The target was a tautomerase family protein from Streptomyces.

Target sequence: MPHYTVHIGEEALDGKVEPQLIAALTDAVGSVFGERLRTLVGVDLIGIPRHRRGIGGLPTGQAAPLITLSMREAAYHLPEIPDAPARLIAATADAMASVLGEDIREHTIVSIEGVPAGRTGVAGQVA

Starting binder sequence: MTIPEEIEILKFRLDLAIFDMSHSKRTLRNKLESGAASSSKSRKQAVKDFKAKYKKLKAEKAQYIAKIAALKAQLQ

The two are predicted to dock like this:
């Protein structure tokens, strides 16, 4: 259901931060949507080697965090959870800063993506 | 909120209930096979908790299906 894809400079993934990032990002979703959805969160951490992130046609050094959260679009429109995208952007940045240090916050980009009904498959079936 | 928006929210709640039903079965199976419920007492408790959760989810699923059908009829 909810799924984080985290692209970050591979130097930041030192074997110790990964469990903490997974836990903190999972809790970010839980802080907005509650325990039920928290238990369903998936997280992928993808290290970007130096010079394999380009901006404006130029390779960069260490890749700053680029994070995509994918959820069903309807989740962002639940009447009991106002401002869910803005709250998720803030909670995701808080999660990153809590593990990697406050300095990472200003470099963290979060995109909130919504999937329409009928556009998710599980085991080859529309779910 | 419009009726089409209401239907999309109910579809999400329905899909979540269906996913939770499937996930709860897998969770129970893993507890029983991995040894996380290693005693006879803990296995009985795991089954009891699963049955209660599954019954609640099944009722939620039925409610969402009925509500979606009623709202779709209003669009006809």
């Amino acid at each position: 259901m909810p799924h984080y894809t985290v692209h970050i400079g591979e130097e930041a993934l030192d074997g110790k931060v990964e469990p903490q990032l997974i836990a903190a990002l999972t809790d970010a979703v839980g802080s907005v949507f509650g325990e039920r959805l928290r238990t369903l969160v998936g997280v992928d951490l993808i290290g970007i080697p130096r010079h394999r992130r380009g901006i404006g046609g130029l390779p960069t050094g260490q890749a700053a965090p680029l994070i995509t959260l994918s959820m069903r679009e309807a989740a962002y429109h639940l009447p009991e959870i106002p401002d869910a995208p803005a709250r998720l952007i803030a909670a995701t940045a808080d999660a990153m800063a809590s593990v990697l240090g406050e300095d990472i916050r200003e470099h963290t980009i979060v995109s909130i993506e919504g999937v329409p009904a009928g556009r998710t498959g599980v085991a080859g079936q529309v779910a | 909120m419009t009726i089409p928006e209401e239907i999309e929210i109910l579809k999400f709640r329905l899909d979540l209930a269906i996913f939770d039903m499937s996930h709860s079965k897998r969770t129970l199976r893993n507890k029983l096979e991995s040894g996380a419920a290693s005693s006879s007492k803990s296995r009985k408790q795991a089954v009891k908790d699963f049955k209660a959760k599954y019954k609640k989810l099944k009722a939620e699923k039925a409610q969402y299906i009925a509500k979606i059908a009623a709202l779709k009829a209003q669009l006809q």

All structures and outcomes described here were predicted rather than measured, and real binding may differ.

The first variant carried R13N, in the binder's first helix, and predicted binding was reduced. R13 had formed a salt bridge with target E80, whereas with asparagine the binder could not be placed reliably on the target. Asparagine is short and neutral, so it probably lacked both the reach and the charge for this pairing. R13 was kept.

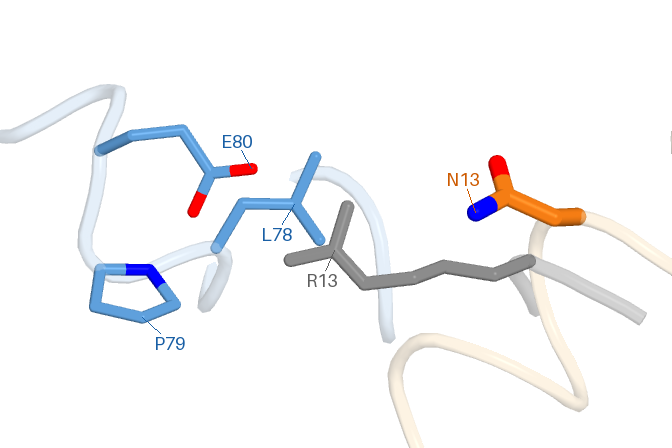
R13N beside target L78, P79 and E80, with the old side chain in gray, the new one in orange and target residues in blue. Dashes in these pictures mark polar contacts in a single prediction; a bond that most other predictions lack is treated as absent in the text.

The change F19E, farther along the same helix, left predicted binding essentially unchanged. Glutamate lay against target M1 and L40 as phenylalanine had, presumably using the nonpolar carbons beneath its charged tip. Elsewhere, binder E8 gained a contact with target A117, and binder M1 lost one with target P79. The starting sequence remained the best design so far.

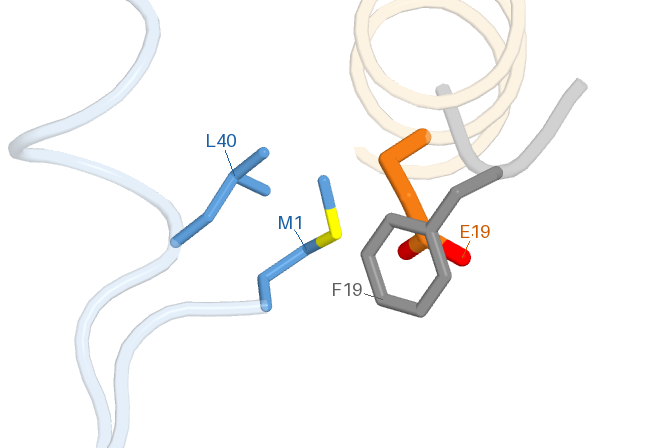
F19E with target M1 and L40.

The next variant combined F19E with K53Y, in the second helix, and predicted affinity rose. E19 again rested on target M1 and L40. K53 had made no lasting contact, and Y53 only grazed target R36. Binder H23 now met target T39 and L40, and binder E8 met target A117, while binder M1 and F12 lost touch with target P79 and A74, respectively. Since F19E alone had been neutral, the gain pointed to K53Y, at least alongside E19, although the tyrosine's slight contact did little to explain it. Both changes were carried forward.

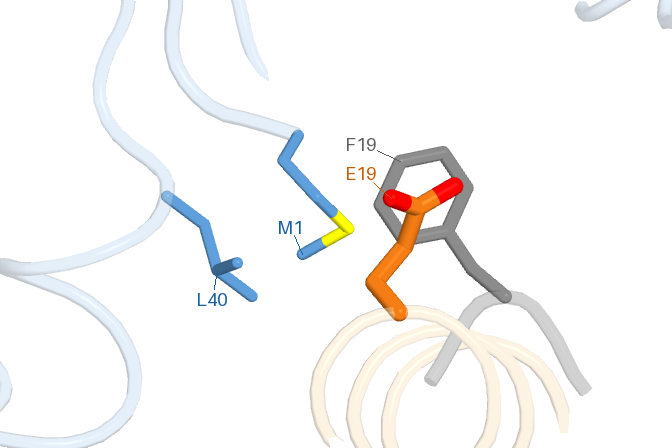
The F19E change of the F19E, K53Y variant, with target M1 and L40.

L57E, in the second helix, was disfavored by the calculation. L57 had just brushed target R36, so a glutamate might have been expected to attract the arginine, yet no dependable model of the complex emerged. The leucine may have mattered more to the binder's own packing, and it was retained.

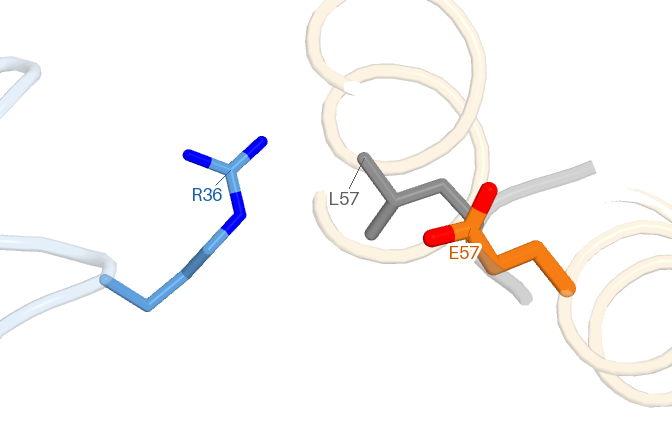
L57E next to target R36.

With F12Y, in the first helix, predicted affinity fell. F12 had nestled among target M1, L37, M71, R72, A75 and L78, a largely nonpolar pocket, and the tyrosine variant had no well-defined placement. Tyrosine adds only a hydroxyl group, but burying that group requires both room and a hydrogen-bond partner, which this pocket may not have offered.

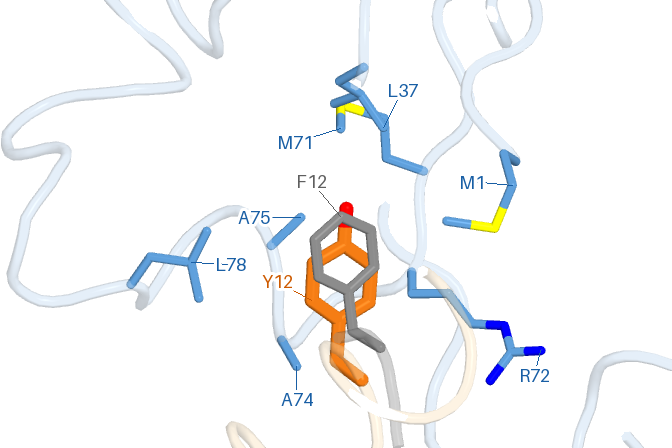
F12Y among target M1, L37, M71, R72, A75 and L78.

R13N and H23L, both in the first helix, together greatly reduced predicted binding. The variant gave up the arginine that paired with target E80 and the histidine that lay on target T39 and L40, and its position on the target became uncertain. R13N had already been unfavorable in the starting design, but the share due to H23L could not be separated.

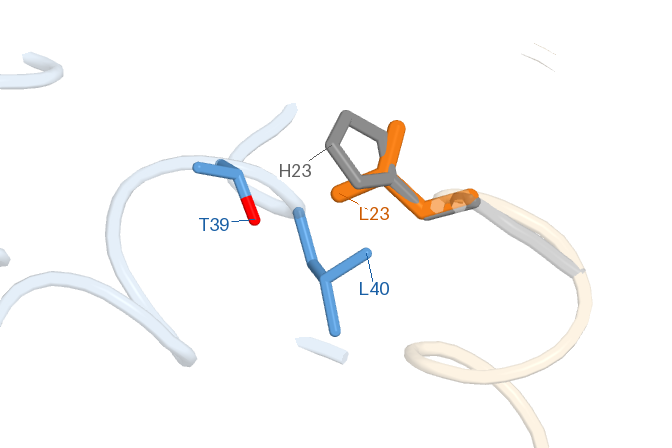
H23L near target T39 and L40, with the variant superimposed on the earlier design's pose.

When F12L was tried, predicted affinity fell sharply, and the calculation found no convincing bound arrangement. Leucine is hydrophobic, but it is smaller than phenylalanine and branched rather than flat. Nonpolar character alone thus seemed insufficient for the pocket around target L37, M71 and L78, which the ring probably filled more completely.

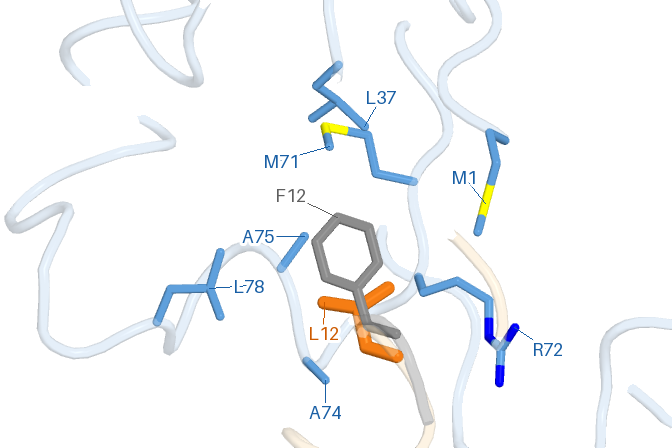
F12L among target M1, L37, M71, R72, A75 and L78.

A variant pairing F12Y with H23N was disfavored by the calculation and could not be positioned with confidence. It added a hydroxyl to the pocket-filling ring and shortened the side chain that had reached target T39 and L40. Because F12Y was unfavorable by itself, the result said little about asparagine at position 23.

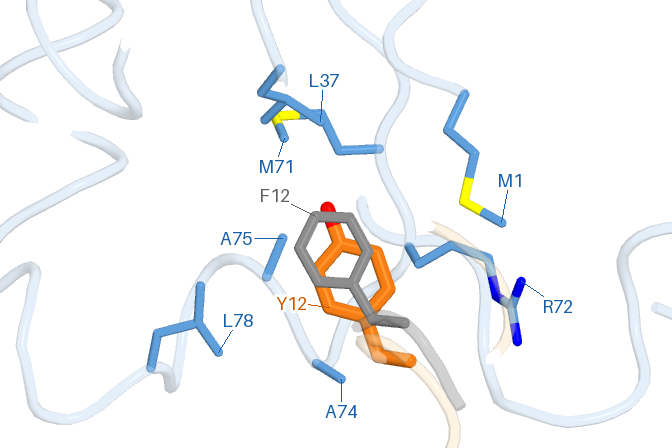
The F12Y change of the F12Y, H23N variant, with target M1, L37, M71, R72, A75 and L78.

I9H and K11E were introduced together in the first helix, and predicted binding was strongly reduced. I9 had lightly touched target A74, H77, L78 and P79, and K11 had skimmed target R72; the variant had no reliable binding mode. Histidine may have suited that mostly nonpolar edge poorly, or the charge reversal may have disturbed nearby pairings, but such light contacts did not account for so large a loss.

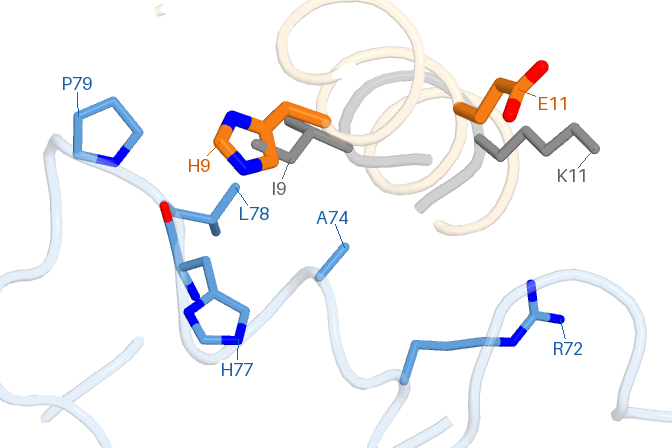
I9H and K11E with target R72, A74, H77, L78 and P79.

At the same positions, I9V with K11Q made no appreciable difference to predicted affinity. V9 still grazed target A74, H77 and L78, though not P79, and Q11 stayed at the fringe of target R72. Binder E8 lost its contact with target A117. A smaller nonpolar residue and a neutral polar one were apparently tolerated here, but neither change was adopted.

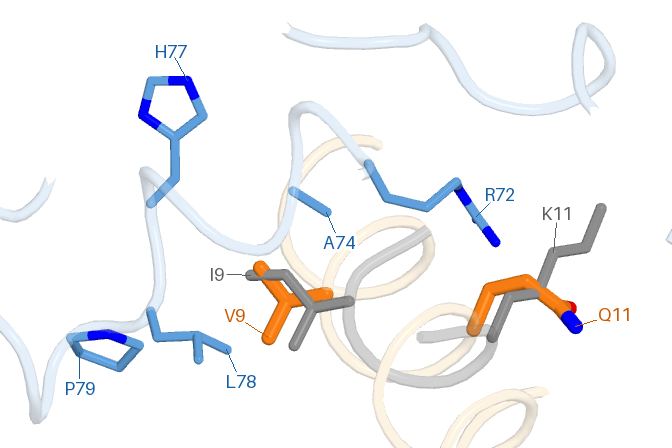
I9V and K11Q with target R72, A74, H77, L78 and P79.

Combining D15V with the reversion E19F, both in the first helix, reduced predicted binding. D15 had formed a salt bridge with target R72, and E19 had rested on target M1 and L40; without them, the modelled complex was uncertain. Phenylalanine and glutamate had earlier been interchangeable at position 19, so the lost salt bridge was the likelier cause, although D15V was not tested alone.

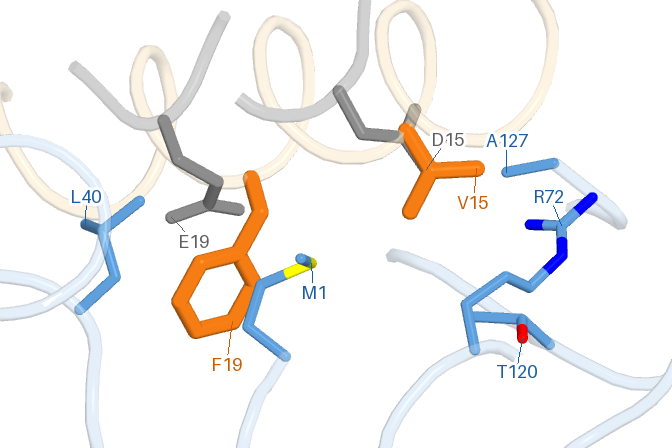
D15V and E19F with target M1, L40, R72, T120 and A127.

F12M was strongly disfavored by the calculation, which gave no trustworthy placement for the binder. Methionine is nonpolar and adaptable, but its flexible chain lacks the broad, rigid face that F12 had presented to the target pocket. Taken with the tyrosine and leucine variants, this suggested a preference for an aromatic ring without a polar tip.

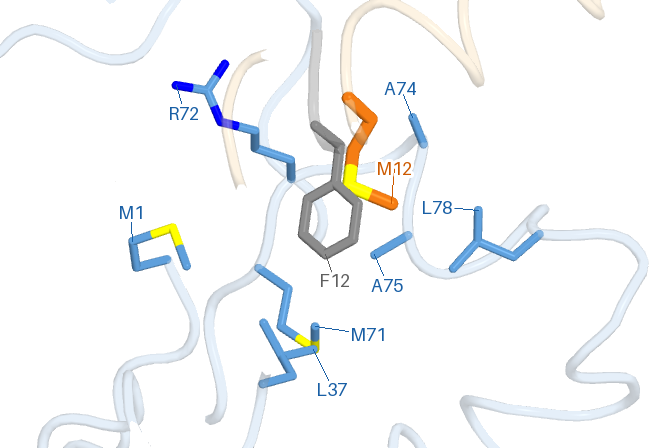
F12M among target M1, L37, M71, R72, A75 and L78.

With D20L, in the first helix, predicted affinity rose markedly. D20 had formed a salt bridge with target R36, whereas L20 packed against both R36 and target L40. An exposed salt bridge often yields little, because both charges must shed water to form it. Leucine probably gained more by covering the arginine's hydrocarbon stem and the neighboring leucine, even though binder K56 now sat near the like charge of R36. Contacts of binder E8 with target A117 and binder H23 with target T39 were lost. D20L joined F19E and K53Y in the best design so far.

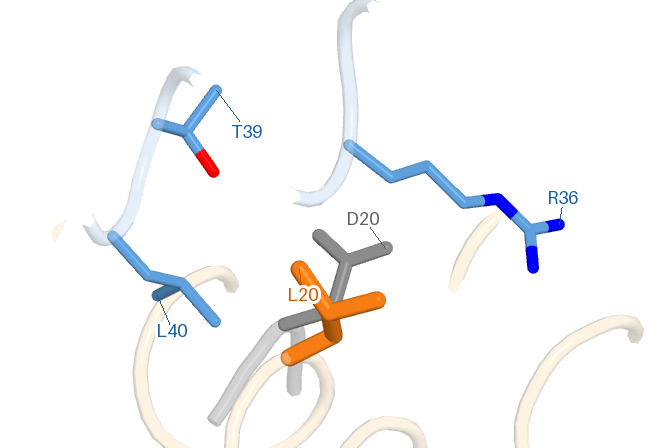
D20L with target R36, T39 and L40.

K56E, in the second helix, improved predicted binding. Lysine had placed a positive charge close to target R36, and glutamate formed a salt bridge with it instead. A likely repulsion thus became an attraction, and the arginine now had nonpolar packing from the binder's first helix and acidic partners on its second. The change was carried forward.

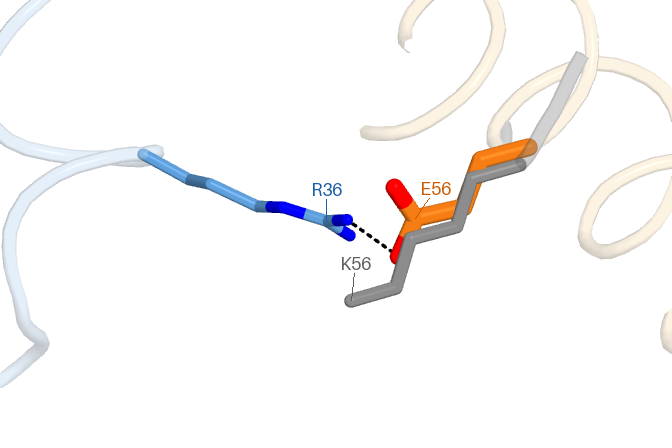
K56E next to target R36.

After the change E19T, predicted affinity fell steeply. E19 had lain against target M1 and L40, but the binder shifted, bringing T19 against target D103 and taking binder F12 away from target M1. Threonine is short, branches close to the backbone and is less suited to helices, so it may have failed to span a gap that either glutamate or phenylalanine could fill.

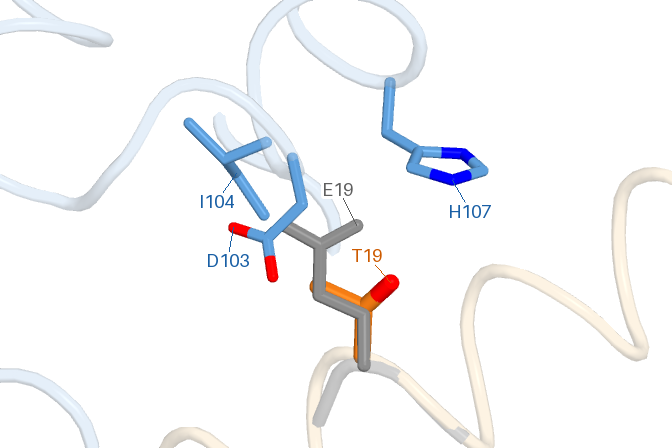
E19T with target D103, I104 and H107, the old binder superimposed on the new pose.

The pair E19W and H23M reduced predicted binding. E19 and H23 had both touched target L40, and neither replacement did: W19 lay against target M1, P2, M71 and R72, and M23 against target M1. Meanwhile, binder F12 and L16 lost their contacts with target M1. The new side chains may have displaced useful packing, though neither could be blamed individually.

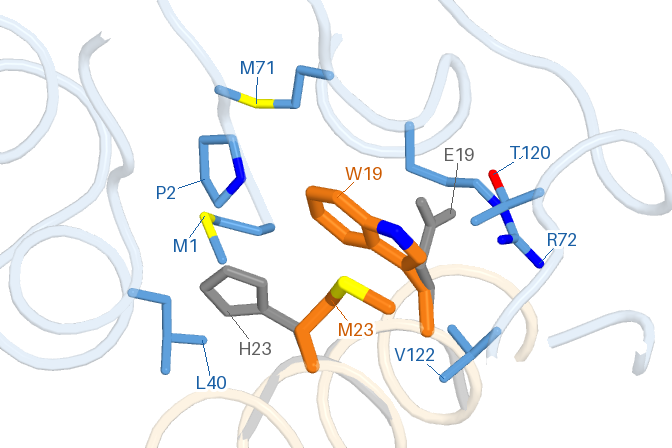
E19W and H23M with target M1, P2, L40, M71 and R72, the old binder superimposed on the new pose.

L57E was tried again, now in the presence of L20 and E56, and was disfavored by the calculation. Where leucine had barely reached target R36, E57 formed a salt bridge, but binder E56 and E60 lost theirs to the same arginine. New contacts of binder F12 with target L37 and binder L16 with target R36 did not compensate. Glutamate had now been unfavorable here in two backgrounds, consistent with a structural role for L57, and in this one it also seemed to compete with neighboring acids.

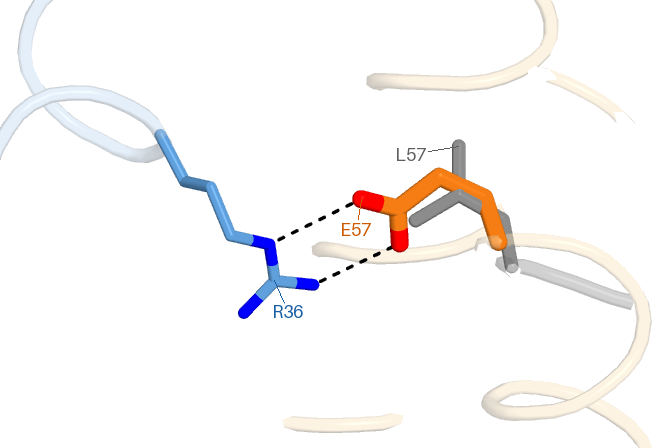
L57E beside target R36.

The best design overall carried F19E, D20L, K53Y and K56E. Its predicted binding was greatly improved over that of the starting design, and its interface was modelled with confidence.

Final binder sequence: MTIPEEIEILKFRLDLAIELMSHSKRTLRNKLESGAASSSKSRKQAVKDFKAYYKELKAEKAQYIAKIAALKAQLQ

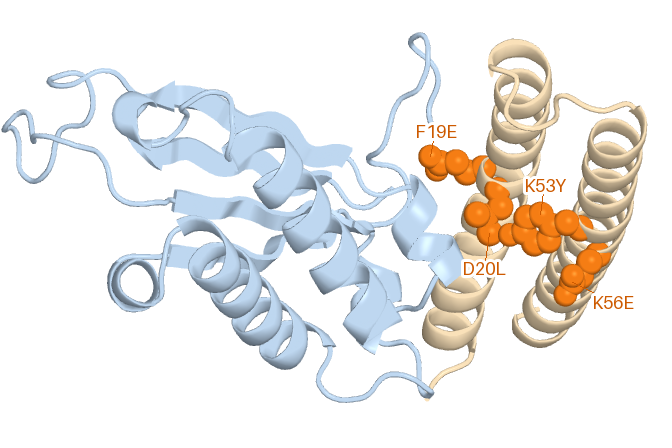
The whole final complex, with the target in pale blue, the binder in pale orange and the side chains that differ from the start as orange spheres.

Against this target, the predictions favored a first helix that combined nonpolar packing with well-placed charges. At binder position 12 they preferred phenylalanine, set against target M1, R72, A75 and L78, to tyrosine, leucine or methionine. Binder L16, which was never varied, covered target M1 and L37, and a small branched hydrophobic residue at position 9 suited the edge near target H77. Binder R13 paired with target E80 and binder D15 with target R72, with more direct evidence for the former. Position 19 accepted glutamate or, in the starting design, phenylalanine against target M1 and L40, and binder H23 added to the packing on L40.

Around target R36, the predictions favored leucine over aspartate at binder position 20, with negative charge supplied by E56 and E60 of the second helix and a tyrosine nearby at position 53. They disfavored a positive charge at position 56, threonine at position 19, glutamate in place of L57, and the pairs I9H with K11E and E19W with H23M. A new salt bridge or a larger side chain was not predicted to help when it came at the expense of contacts already in place.